The surface this nanobody covers on its target, a bacterial SnoaL-like domain-containing protein, runs from a helical stretch across to the neighbouring strands, and mixes charged and polar side chains with hydrophobic ones. The structures and binding effects described here are all inferred by computation, not observed.

Target sequence: MTTEQKIQEIEDQAAIRKLVDSYAYCADTRNAQGQMSLFTEDTRFEVYYDPKSDTPSQVITNREDLFPVFDNLNTYDSTMHFNGQNTVTIANDHATGITYCMAHHLTKEEGGQKFMVAAIRYDDQFVKQDGKWLFAERKLFVDWIENR

Starting nanobody: EVQLVESGGGLVQPGGSLRLSCAASGFTVSRRLMSWVRQAPGKGLEWIGRIQGSDYILYNPSLKSLVTISRDNSKNTLYLQMNSLRAEDTATYYCAREALFNFGVDTVDPEFYDYWGQGTTVTVSS

Numbering is sequential along each chain and follows no antibody scheme. In the starting model, the binder's CDR2 lies along the target's helix: Gln52 and Ser54 hydrogen bond to target Asp71, while Gln52, Tyr56 and Leu58 gather around target Pro68. In CDR1, Arg31 and Arg32 form salt bridges with target Asp77 and Glu109, respectively. CDR3 brings Phe101 and Phe103 against the region around target Met116. This nanobody is the current lead to begin with, and each design edits whichever one holds that place.

Here is the call for S54Y: predicted binding is sharply down. The binder's Ser54 hydrogen bonds to target Asp71, and with tyrosine there the complex cannot be modelled with confidence. That leaves no new contacts to inspect, but the ring is plausibly too large to put its hydroxyl where serine's sits.

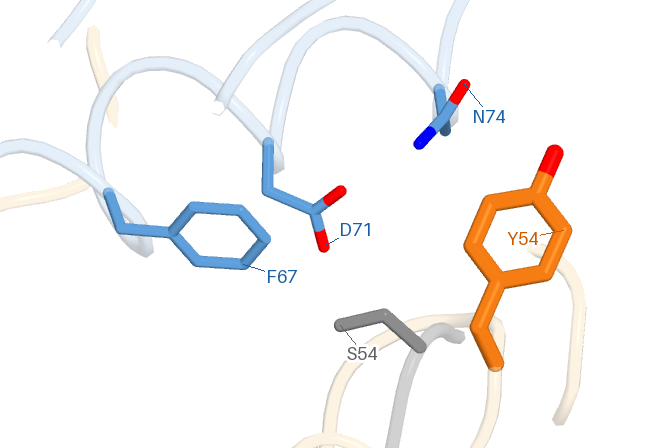
S54Y beside target Phe67, Asp71 and Asn74, with the old side chain in gray, the new one in orange and the target's residues in blue. Here and below, any dashes link polar atoms that lie close in one sampled model; a bond that most other predictions lack is treated as absent in the text.

Relative to the current lead, F101L is predicted to bind worse. In CDR3, Phe101 rests against target Tyr76, Lys114, Phe115 and Met116. Leucine keeps Met116, reaches target Ile145 and makes a backbone hydrogen bond to Tyr76, but the pose shifts and the binder's Phe103 comes off Met116 and Ile145. The new contacts apparently do not make up for the broad aromatic face.

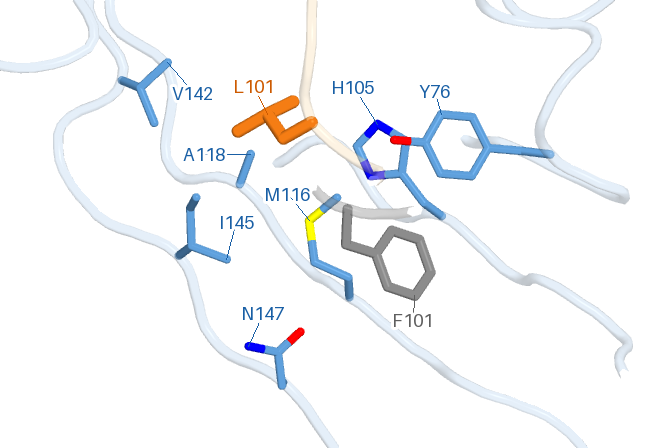
F101L among target Tyr76, His105, Met116, Ala118, Val142 and Ile145.

Our model suggests that G53A enhances recognition of the target. Gly53 in CDR2 has no lasting contact, whereas the alanine methyl sits against target Asn74 and Thr75, probably filling a small gap. The pose moves too: binder Arg31 gains a hydrogen bond to the backbone of target Lys108, while binder Arg32 gives up its salt bridge and CDR3 trades some packing. This design becomes the current lead.

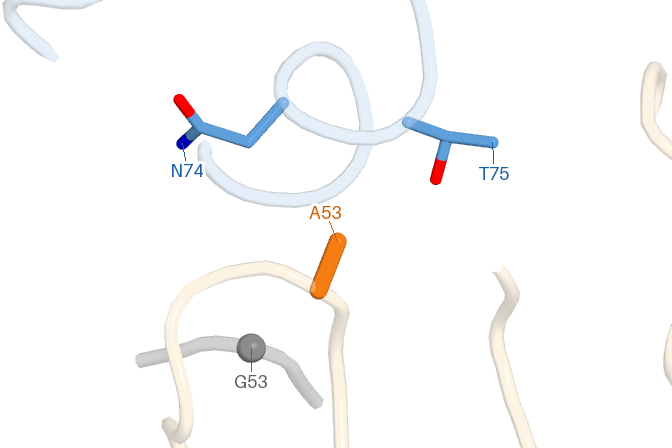
G53A next to target Asn74 and Thr75.

For L100P, the computed call is that binding is up. The binder's Leu100 leans on target Tyr76, which proline only grazes, so direct contacts do not explain the gain. Proline restricts the backbone and may help hold CDR3 in a suitable shape. The edit is carried forward alongside G53A.

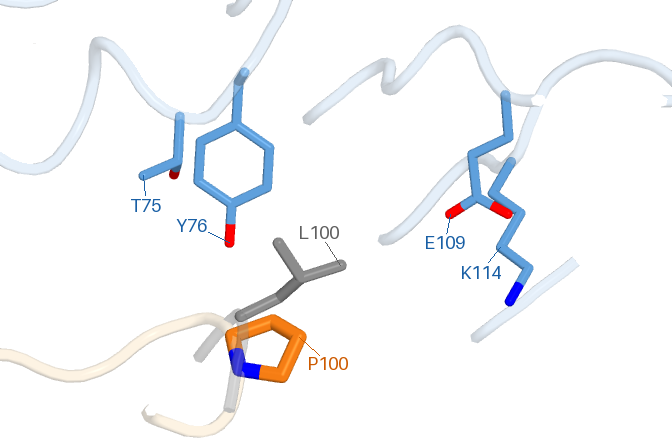
L100P with target Thr75, Tyr76, Glu109 and Lys114.

Compared with the current lead, A53T is expected to bind less well. Where alanine fits against target Asn74 and Thr75, threonine merely brushes Asn74, and the binder's Gln52 loses a hydrogen bond to target Asn72. Threonine branches right beside the backbone, which may be awkward so close to the helix. Alanine stays.

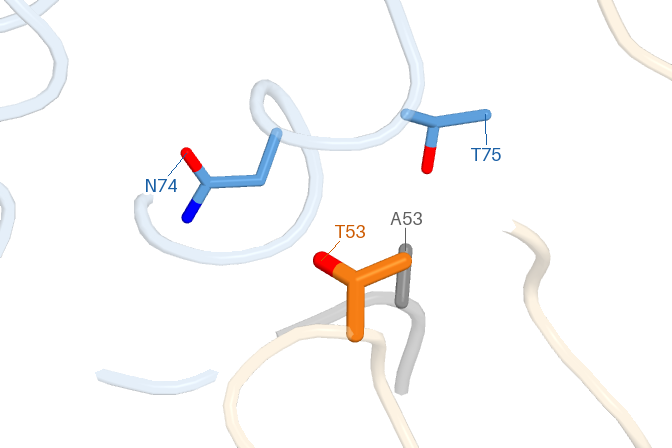
A53T beside target Asn74 and Thr75.

The model suggests that R32S leaves recognition of the target about the same. Having lost its salt bridge in the earlier change of pose, the binder's Arg32 only skims target Thr75, and serine does likewise. There seems to be little left to lose here, and the current lead is unchanged.

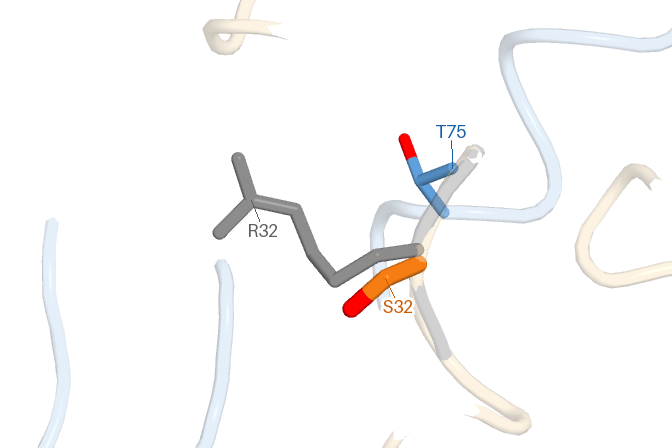
R32S near target Thr75.

The call for S54D is that predicted binding is down. The binder's serine hydrogen bonds to target Asp71 and lies against Asn74. Aspartate instead brings a negative charge close to Asp71, so repulsion probably replaces attraction. Taken with the tyrosine result, this points to a need for a small, neutral hydrogen bond donor.

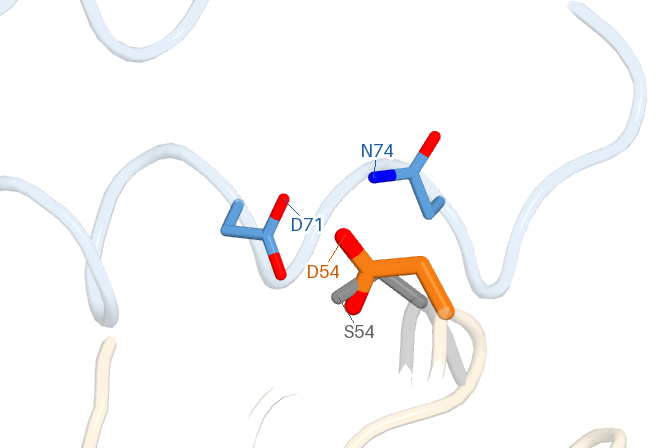
S54D with target Asp71 and Asn74.

Against the current lead, Q52D is predicted to bind far worse. The binder's Gln52 lies on target Pro68 and hydrogen bonds to its backbone, as well as to Asp71 and Asn72. With aspartate, no reliable arrangement of the complex emerges. It is shorter, cannot donate hydrogen bonds and adds negative charge near Asp71, any of which could undo this network.

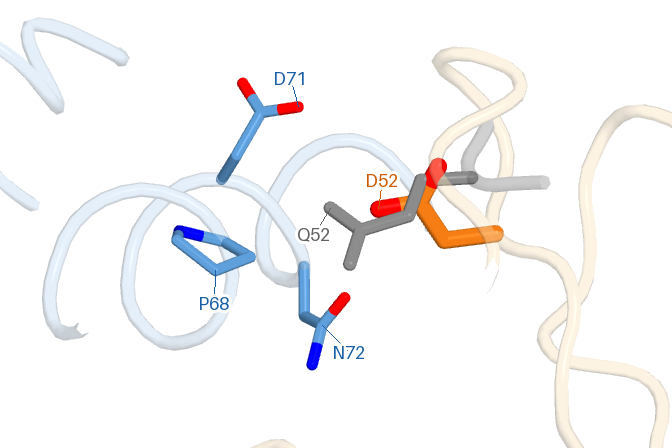
Q52D with target Pro68, Asp71 and Asn72.

Our model indicates that E98G improves recognition of the target. Neither glutamate nor glycine at this CDR3 position keeps up any contact with the target, so the effect looks indirect. Binder Phe103 now reaches target Phe45, while binder Leu33 and Ala53 leave target Thr75 and binder Gln52 loses its bond to Asn72. Glycine may let the loop settle differently, or removing the charge may help. The current lead is now G53A/E98G/L100P.

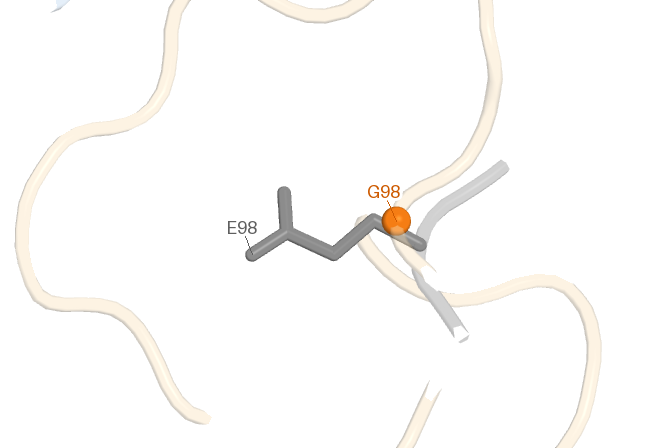
E98G in the binder, with no target residue close enough to be drawn.

Here is the call for R31T: modelled binding is down. The binder's Arg31 forms a salt bridge with target Asp77 and hydrogen bonds to the backbone of Lys108. Threonine, short and uncharged, manages only a glancing contact with target Thr75, and binder Phe103 slips off target Phe45. Losing arginine's polar contacts is the likeliest cost.

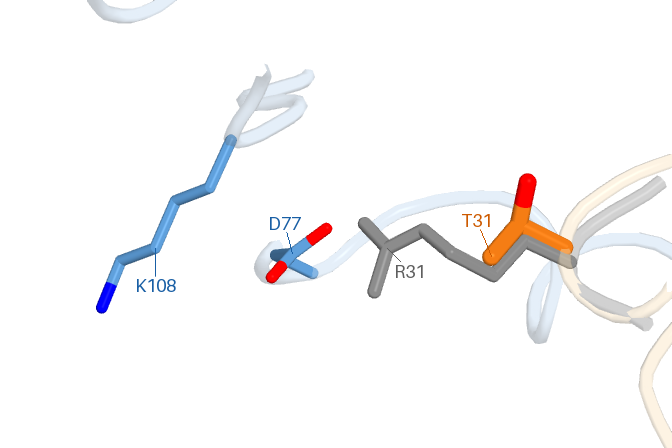
R31T with target Asp77 and Lys108.

Relative to the current lead, N102P is expected to bind worse. Asparagine and proline both make only faint contacts from this spot between the CDR3 phenylalanines. The telling change is next door, where binder Phe101 loses its packing against target His105, Met116 and Ala118. The backbone restraint that may help at position 100 seems here to misplace a neighbouring ring.

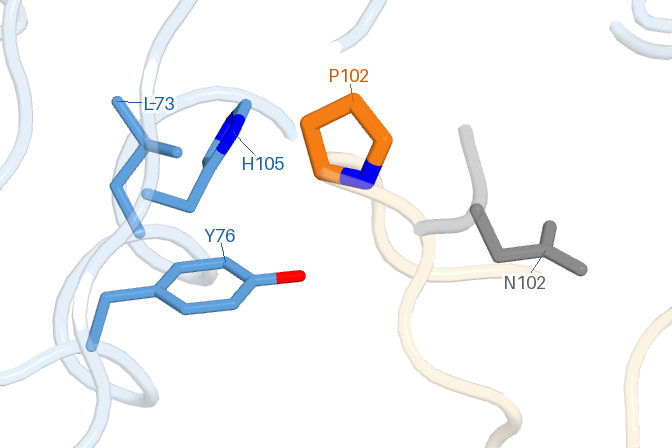
N102P near target Leu73, Tyr76 and His105, with the old binder laid onto the new pose.

The model suggests that F103R hinders recognition of the target. The binder's Phe103 by now occupies a hydrophobic pocket formed by target Phe45, Val47, Tyr49, Val69 and Leu140. Arginine keeps the backbone hydrogen bond to Tyr49 and adds a hydrogen bond to target His105, but retains packing only with Val47. That is probably poor compensation for putting a charge in greasy surroundings.

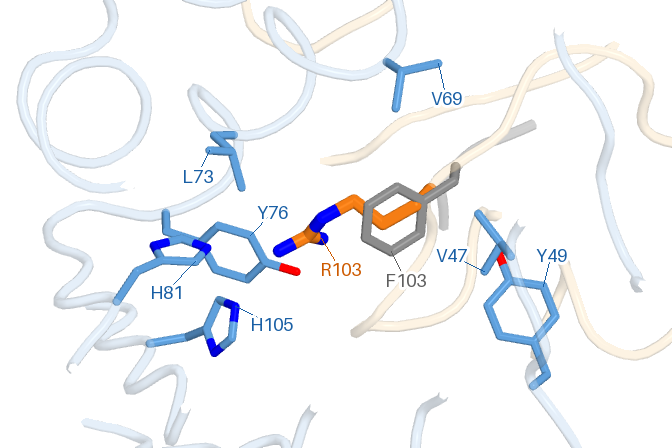
F103R among target Val47, Tyr49, Val69 and His105.

For R50L, the prediction is that binding is down. Arg50 in CDR2 only just reaches target Pro68 and Val69, and leucine makes no consistent contact. Although binder Val105 picks up Pro68, binder Leu58 comes away from it, and binder Gln52 loses its hydrogen bond to target Asp71. The arginine may matter mainly for positioning its neighbours.

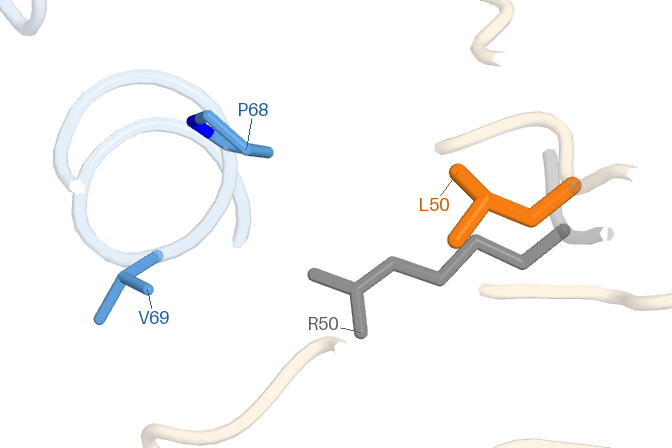
R50L near target Pro68 and Val69.

Set beside the current lead, R31E is predicted to bind far worse. Like threonine, glutamate gives up the links to target Asp77 and Lys108 and just grazes Thr75. Binder Phe101 also loses its backbone bond to target Tyr76 and its contact with His105. The larger penalty plausibly comes from presenting a negative charge to the region around Asp77.

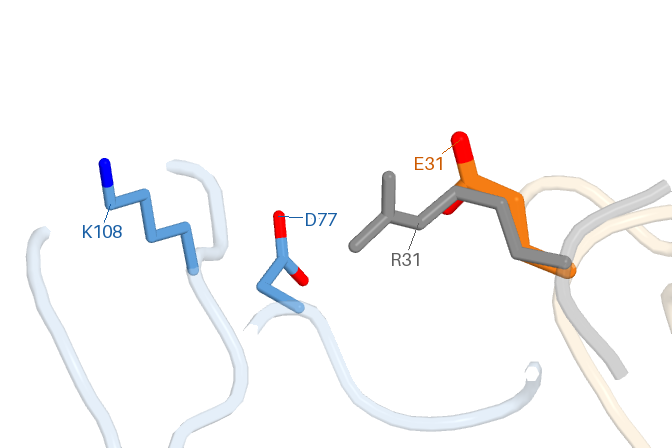
R31E with target Asp77 and Lys108.

Our model suggests that A53K makes little difference to recognition of the target. Lysine exchanges alanine's packing against target Asn74 for a hydrogen bond to that residue's backbone, while binder Ser54 loses contact with it. Length is evidently tolerated, which supports the idea that threonine's difficulty is its branching. The current lead keeps alanine.

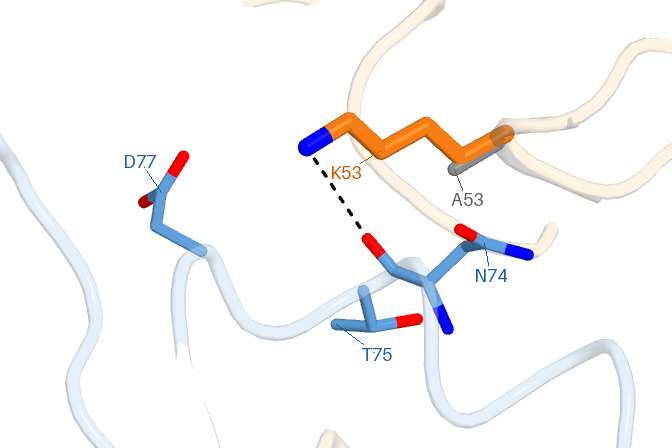
A53K beside target Asn74, Thr75 and Asp77.

The call for R31I is that computed binding is down. Isoleucine lightly brushes target Thr75, Lys108 and Glu109, but its side chain can supply neither arginine's salt bridge nor its hydrogen bond. Binder Gln52 and Leu58 also lose their packing against target Pro68. Hydrophobic bulk appears to be no substitute for a long, positively charged side chain.

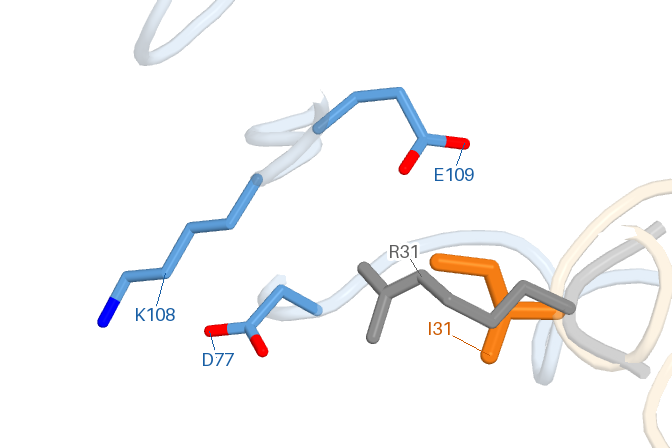
R31I with target Asp77, Lys108 and Glu109.

The best design overall is G53A/E98G/L100P, which is predicted to bind far better than the starting nanobody and has a confidently modelled interface.

Final sequence: EVQLVESGGGLVQPGGSLRLSCAASGFTVSRRLMSWVRQAPGKGLEWIGRIQASDYILYNPSLKSLVTISRDNSKNTLYLQMNSLRAEDTATYYCARGAPFNFGVDTVDPEFYDYWGQGTTVTVSS

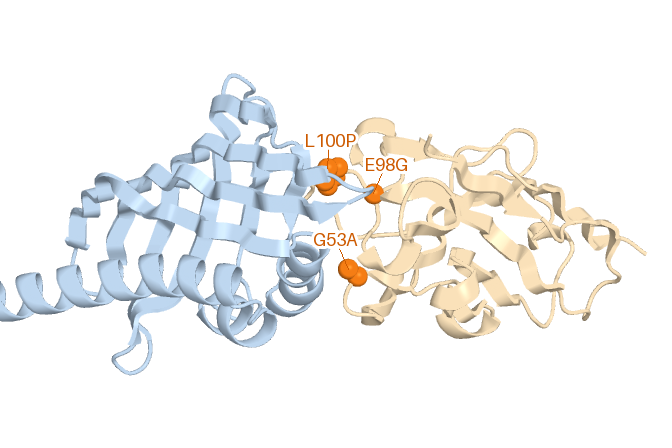
The whole final complex, with the target in pale blue, the binder in pale orange and the side chains that differ from the start as orange spheres.

The predictions favor a binder that engages this target with all its CDRs. In CDR1, they want arginine at position 31 to reach target Asp77 and the backbone of Lys108, whereas position 32 can do without its charge. In CDR2, they favor neutral hydrogen bond donors, Gln52 and a small Ser54, facing target Asp71, with Tyr56 and Leu58 around target Pro68 and Arg50 kept in apparent support. Binder position 53 suits alanine against target Asn74 and tolerates lysine.

In CDR3, aromatic rings carry the modelled interface: Phe101 lies against target Tyr49, His105, Met116, Ala118, Val142 and Ile145, and Phe103 fills the pocket around target Phe45, Val47 and Leu140, while binder Val105 covers target Ile60. Glycine at binder position 98 and proline at 100 are favored, probably for their effect on the loop's shape. The changes to avoid in the binder are acidic residues at 31, 52 or 54, a bulky ring at 54, branching close to the backbone at 53, proline at 102, and trading Phe101 for a smaller aliphatic side chain or Phe103 for a charged one.